Designing a minibinder against glutamyl-tRNA amidotransferase

The target is glutamyl-tRNA amidotransferase from Campylobacter concisus, possibly a single domain of it.

Target sequence: KICNGISQADAELVKQQVAINTALANENETKVKAFHEIVDEKTKHLLYFQNAALRNQKKADEMLEMSDRIADVEAHSRITARNKETVLGREADMVINNANVQSEQKIIIERKELKSE

Starting binder sequence: SEFQEEQQRRGLRRAVAQILMRAYMTDDFSSVEELKESVRRRVRNAIDYLEEEFAGAPLIQSILRTFRKYLDQQVDEVVDEFAREFLN

Computed backbone of the complex, before any changes:
Amino acid sequence: KICNGISQADAELVKQQVAINTALANENETKVKAFHEIVDEKTKHLLYFQNAALRNQKKADEMLEMSDRIADVEAHSRITARNKETVLGREADMVINNANVQSEQKIIIERKELKSE
Amino acid sequence: SEFQEEQQRRGLRRAVAQILMRAYMTDDFSSVEELKESVRRRVRNAIDYLEEEFAGAPLIQSILRTFRKYLDQQVDEVVDEFAREFLN
Repeated sequence: KICNGISQADAELVKQQVAINTALANENETKVKAFHEIVDEKTKHLLYFQNAALRNQKKADEMLEMSDRIADVEAHSRITARNKETVLGREADMVINNANVQSEQKIIIERKELKSE
Repeated sequence: SEFQEEQQRRGLRRAVAQILMRAYMTDDFSSVEELKESVRRRVRNAIDYLEEEFAGAPLIQSILRTFRKYLDQQVDEVVDEFAREFLN
């Protein structure tokens, strides 16, 4: 059961926010505020479409329950796959975010080593 | 700084919202409180994993400490908002 273990997707979502905050750590407040306002706007849009996908999924589930046709089952399967992608994201996006976090860690370590010379 | 800590809190909130959708789609729960417990556990486990994976990174550790500081608050707020709008 997922509750008793580490979900790779959950870890990637938290890592994404670590990467963003790592990138912002060395920027001045004016740039951080401007960046954050853009991110907040995109986050609101993302949450809106995720919620829309959940509403769409509920409707599709209700319609499938009322149907006994194979074509409706096939259509439901495609709708479910698209809603899953909208809500959970794609694997490629998660790989890119992971690389960004690792890159920022390496940069920070190198700067510390230079100072301790 | 208070400014950086607030930005980190906002980042955690976004991750919590995304993990909530995953928990809602995949976990077993029969109440809002059980959903909160599922989300809280998922976020805590993710933080624990990253703390171990990046043990040698002081900036990342600092960010994760802030995430842990605000974990309960953000889970409660995000799940309660979701429940009011979606689960009534």

Every structure and binding change described here is a computational prediction, not an experimental observation.

We begin with Ala46→Leu and Pro58→Tyr in the binder, and predicted binding worsens sharply. The model can no longer place the binder with confidence. Ala46, on the second helix, lay against the target's Asp10, Ala11 and Val14, while Pro58, on the third, had no stable contact. Leucine may be too large for that close fit, though the paired edit leaves the cause open. We keep the starting design as the running best.

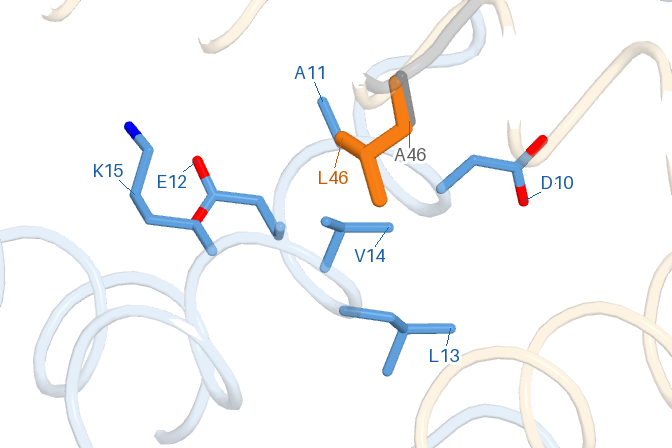
Ala46→Leu laid onto the earlier pose near target Asp10, Ala11 and Val14, with the old side chain gray, the new one orange and target residues blue. Throughout, dashed lines are the polar contacts of just the one model drawn; a bond that most other predictions lack is treated as absent in the text.

Next, the Arg41→Ser and Phe86→Leu substitutions are about neutral for predicted affinity. Position 41, on the second helix, makes no lasting contact in either form. At the end of the third helix, Phe86 rested on the target's Arg55, and leucine settles on neighboring Leu54 instead. One nonpolar contact seems to stand in for another, and we carry neither edit forward.

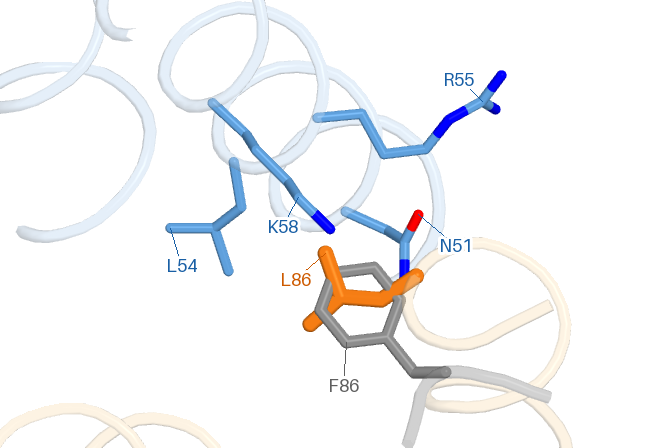
Phe86→Leu with target Leu54 and Arg55.

The design with Gln4→Arg and Asn45→Lys is a predicted improvement on the running best. Gln4, early in the first helix, only brushed the target's Ala25. Arginine is longer, and it hydrogen-bonds to the backbone of Leu24 and Glu27, where a target helix ends in a loop. On the binder's second helix, lysine gives up the hydrogen bond that Asn45 made to the backbone of target Gly5. The arginine looks the likelier source of the gain, but it is not tested alone. Both edits go forward.

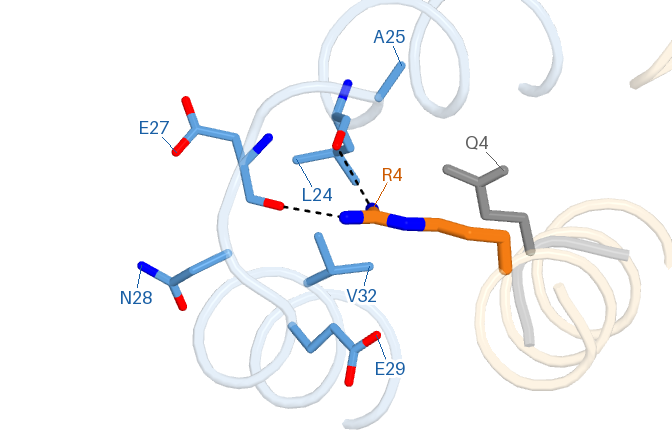
Gln4→Arg with target Leu24, Ala25 and Glu27.

With Phe3→His and Met21→Phe, both on the first helix, modelled binding worsens. Phe3 lay across the target's Glu29, Val32 and Lys33, and the smaller, more polar histidine loses hold of them. Phenylalanine at 21 keeps methionine's contacts with target Gln50 and Val87 and adds Leu54. The loss at position 3 is the more evident explanation, and the running best stands.

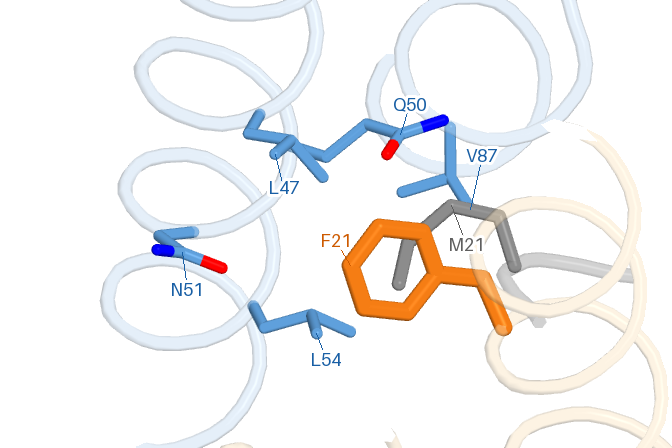
Met21→Phe with target Gln50, Leu54 and Val87.

The Gly11→Tyr and Arg14→Met substitutions, midway along the first helix, reduce predicted affinity. Glycine hardly reached the target, whereas tyrosine touches its Gln17, Ile20, Asn21 and Val39 and hydrogen-bonds to the backbone of His36. Methionine trades arginine's contacts with target Val39 and Lys42, including a backbone hydrogen bond, for Gln17 and Thr43. Filling space is evidently no guarantee of a gain, though we cannot say which edit is costly. We keep neither.

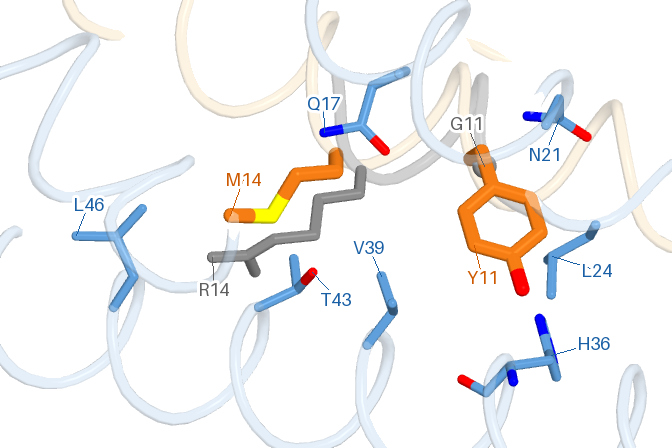
Gly11→Tyr and Arg14→Met with target Gln17, Asn21, His36, Val39 and Thr43.

Now take Met21→Ser alone: the prediction shows essentially no change from the running best. Serine still touches the target's Gln50 and Val87, and its hydroxyl hydrogen-bonds to Gln50 and to the Val87 backbone. Those bonds may compensate for the smaller nonpolar surface. Methionine stays.

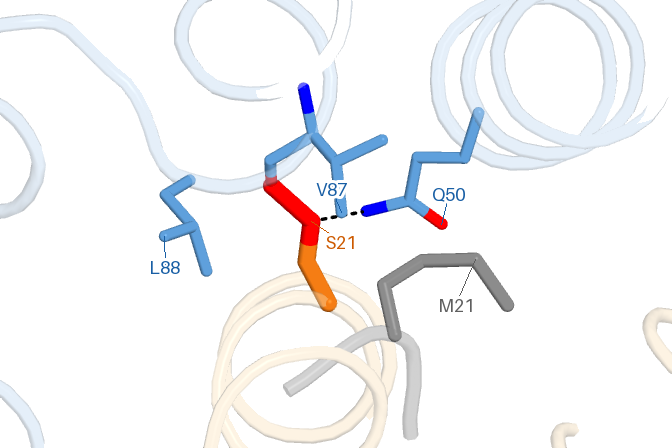
Met21→Ser with target Gln50 and Val87.

With Ile19→Glu and Ile60→Met, computed binding worsens greatly, and no reliable pose emerges. Ile19, on the first helix, sat against the target's Asp10, and Ile60, on the third, against Val18. Glutamate would put a negative charge beside another, so repulsion is a reasonable suspect, although methionine may contribute. Both isoleucines remain.

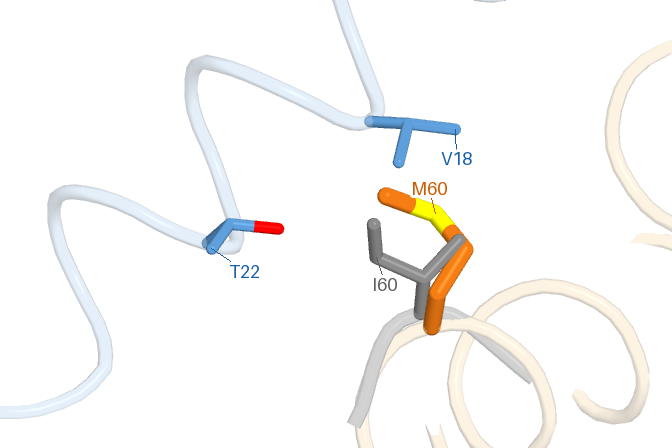
Ile60→Met laid onto the earlier pose near target Val18 and Thr22.

The Arg10→Phe and Ala46→Phe substitutions reduce predicted affinity severely, again leaving the binder without a trustworthy placement. Arg10, on the first helix, lay against the target's His36 and formed a salt bridge with Asp40, which phenylalanine cannot do. Ala46 sat against target Val14. Both designs that enlarge position 46 lose their pose, which suggests there is little room, but each carries another edit. We set this pair aside.

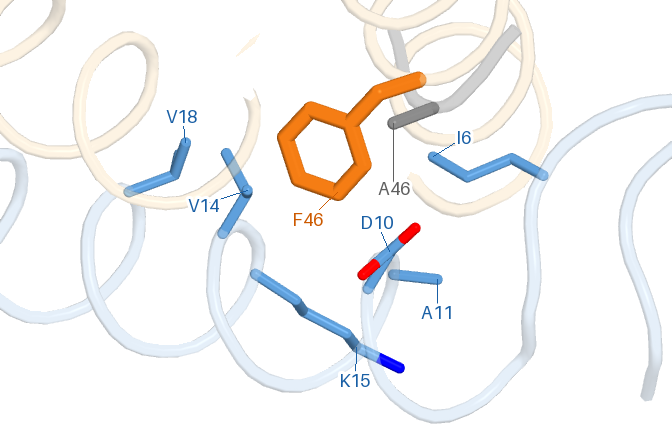
Ala46→Phe with target Asp10, Ala11 and Val14.

For Gln8→Leu and Arg14→Tyr, on the first helix, the model gives no real change from the running best. Leucine rests on the target's Asn21, just as glutamine did. Tyrosine loses arginine's contact with target Val39 and its hydrogen bond to the Lys42 backbone, but lies along Lys42, Thr43 and Leu46. A broad ring can apparently substitute for arginine in this setting. Neither edit is adopted.

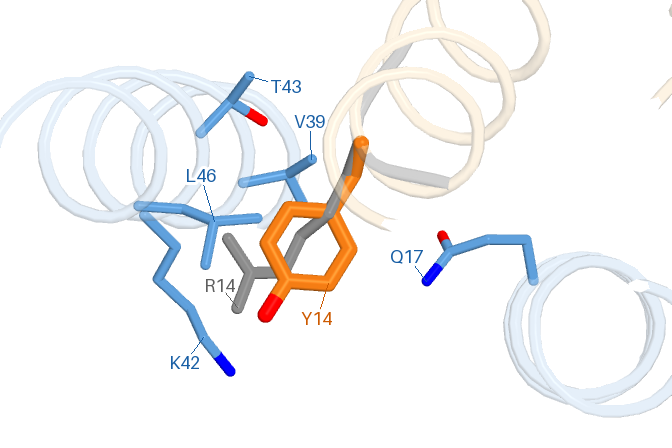
Arg14→Tyr with target Lys42, Thr43 and Leu46.

With Gln7→Met and Leu59→Val, predicted binding improves greatly. On the first helix, methionine touches the same target residues as glutamine, Val32 and His36, but offers them a less polar surface. On the third, Leu59 lay against target Thr22 and Ala25, while the shorter valine only grazes Thr22 and Glu113. The binder's Arg14 also shifts, leaving target Lys42 to hydrogen-bond with Gln17 and His36. Better nonpolar packing and this rearrangement may both help, and we cannot divide the credit between the edits. This design becomes the running best.

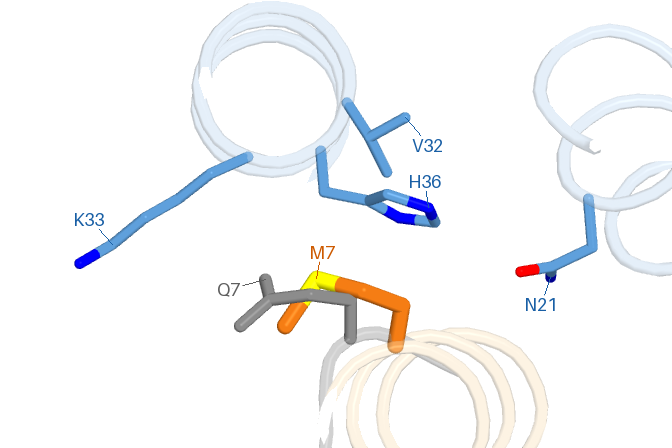
Gln7→Met with target Val32 and His36.

The Phe3→Glu and Arg14→Gln substitutions strongly reduce expected affinity. Glutamate at 3 hydrogen-bonds to the target's His36, but abandons Val32 and Lys33 and brings its charge close to Glu29. Arg14 had hydrogen bonds to target Gln17 and His36 and a salt bridge to Asp40. Glutamine, shorter and neutral, loses these and is left with Lys42 and a hydrogen bond to Thr43. Either edit could account for the drop, and both are discarded.

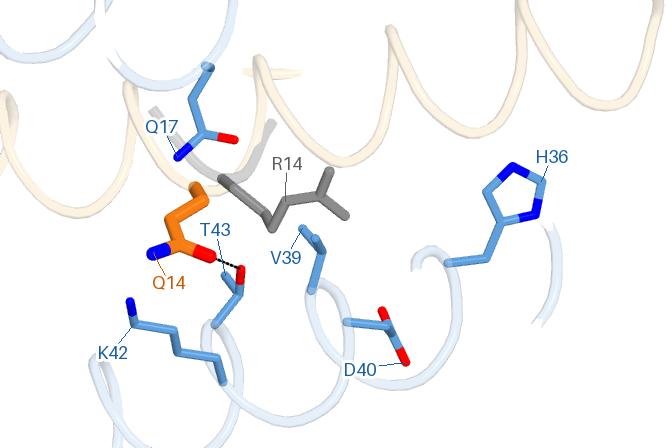
Arg14→Gln with target Gln17, His36, Asp40, Lys42 and Thr43.

The design with Arg22→Phe and Ile60→Phe is predicted to be level with the running best. At 22, on the first helix, the ring gives up a salt bridge to the target's Asp10, keeps Ala9 and Leu88, and adds Leu13 and Glu91. At 60, it keeps isoleucine's contacts with target Val18 and Ile109. Added packing may offset the lost charge pair. Position 60 can accept a larger residue here, which adds to our suspicion of the earlier Ile19→Glu. The running best is unchanged.

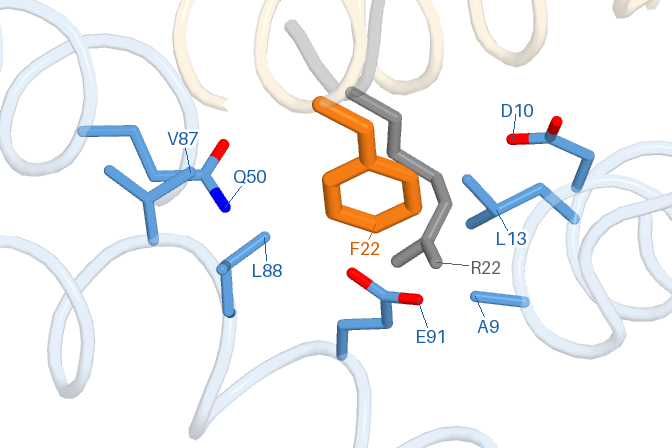
Arg22→Phe with target Ala9, Asp10, Leu13, Leu88 and Glu91.

With Phe3→Trp and Pro58→His, modelled binding holds. Tryptophan covers the target's Glu29 and Val32, as phenylalanine did, and touches Asn28 in place of Lys33. Proline only skimmed target Glu113, and histidine finds no regular partner. Set beside the histidine and glutamate designs at position 3, this suggests a preference there for a large hydrophobic ring. We keep Phe3 and Pro58.

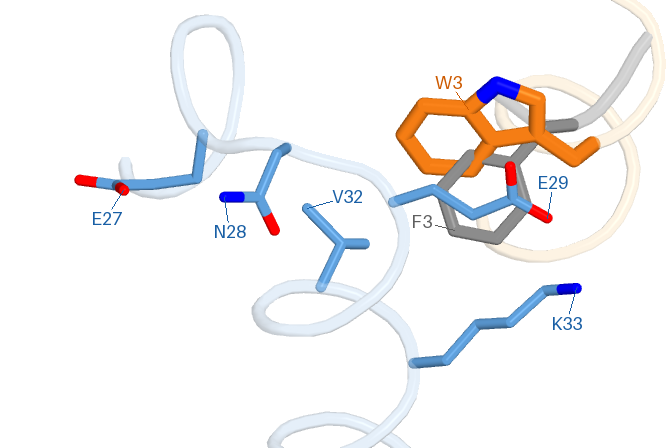
Phe3→Trp with target Asn28, Glu29, Val32 and Lys33.

The Glu53→Asp substitution is roughly neutral for predicted affinity. Glu53, on the second helix, formed a salt bridge with the target's Lys15, and the shorter aspartate no longer reaches it. Since this is the only edit, we can infer that the bridge contributes little, as is common when water competes for the charges. Glutamate stays.

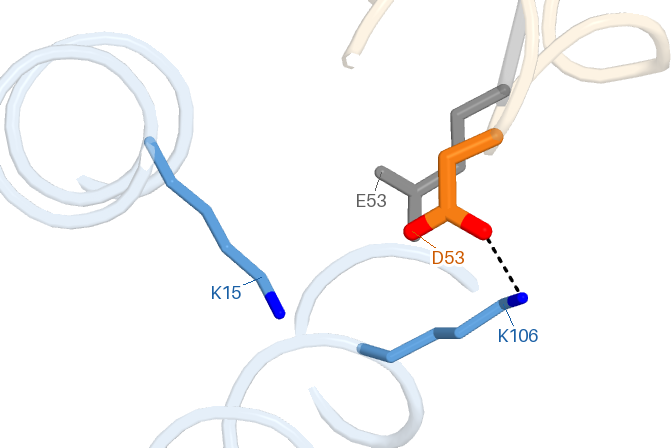
Glu53→Asp with target Lys15 and Lys106.

For Ala17→Trp, on the first helix, the computed result is no appreciable change from the running best. Alanine touched the target's Leu47, and tryptophan, for all its size, finds no further partner. Elsewhere, the binder's Gln18 gains a hydrogen bond to target Gln50, while its Arg22 loses the bridge to Asp10. There seems to be room here but no reward for filling it, so we retain alanine.

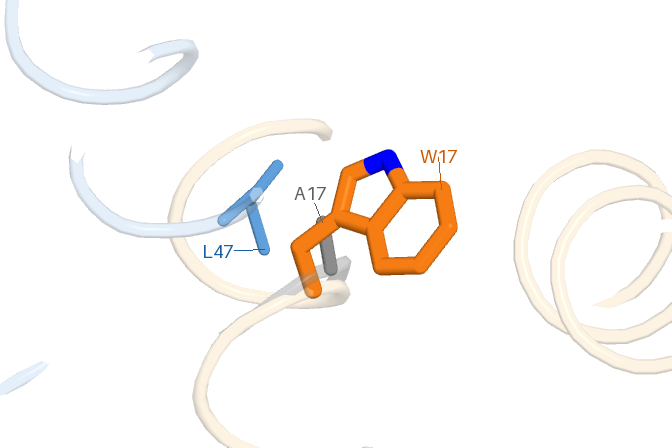
Ala17→Trp with target Leu47.

With Phe67→Ser, predicted binding improves. Phe67, on the third helix, lay against the target's Val14, Gln17 and Val18. Serine makes no persistent contact, and the only addition elsewhere is between the binder's Arg42 and target Ile6. The contacts do not explain this gain, although the ring may have been crowding the interface. The edit joins the running best.

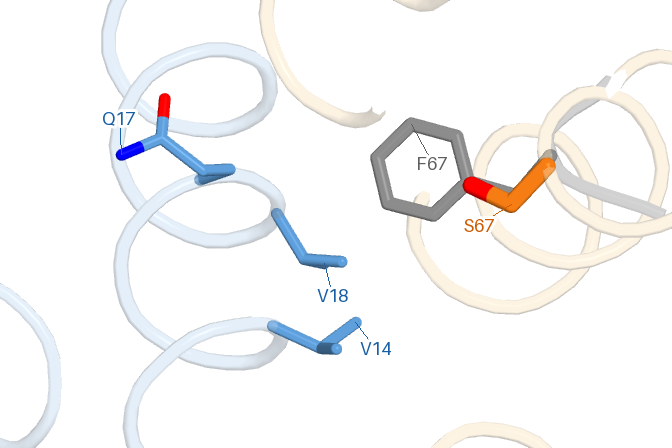
Phe67→Ser with target Val14, Gln17 and Val18.

That design is the best overall. It carries Gln4→Arg, Gln7→Met, Asn45→Lys, Leu59→Val and Phe67→Ser, and it is predicted to bind far better than the starting design, with a confidently modelled interface.

Final binder sequence: SEFREEMQRRGLRRAVAQILMRAYMTDDFSSVEELKESVRRRVRKAIDYLEEEFAGAPVIQSILRTSRKYLDQQVDEVVDEFAREFLN

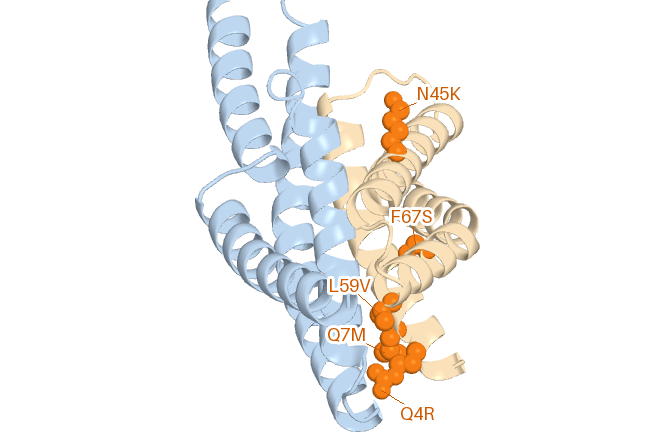
The whole final complex, with the target pale blue, the binder pale orange and the side chains that differ from the start as orange spheres.

So what does this target want from a binder? The predictions favor a first helix that carries much of the interface. They point to a large hydrophobic ring at binder position 3 and methionine at 7, both over the target's Val32, with arginine at 4 reaching the target backbone at Leu24 and Glu27. They favor keeping arginines at 10 and 14 near target Asp40, although tyrosine at 14 is tolerated in an earlier design. Most of these preferences come from paired edits, so they remain inferences.

On the binder's other helices, the predictions favor alanine at 46 against target Val14, a hydrophobic residue such as isoleucine or phenylalanine at 60 against Val18, and serine over phenylalanine at 67. Valine at 59 and lysine at 45 accompany gains without being tested alone. Binder positions 17, 21, 22 and 53 leave some freedom. What the predictions advise against is bulk at 46, a smaller polar residue at 3, and negative charge at 3 or 19, where it faces the target's Glu29 or Asp10.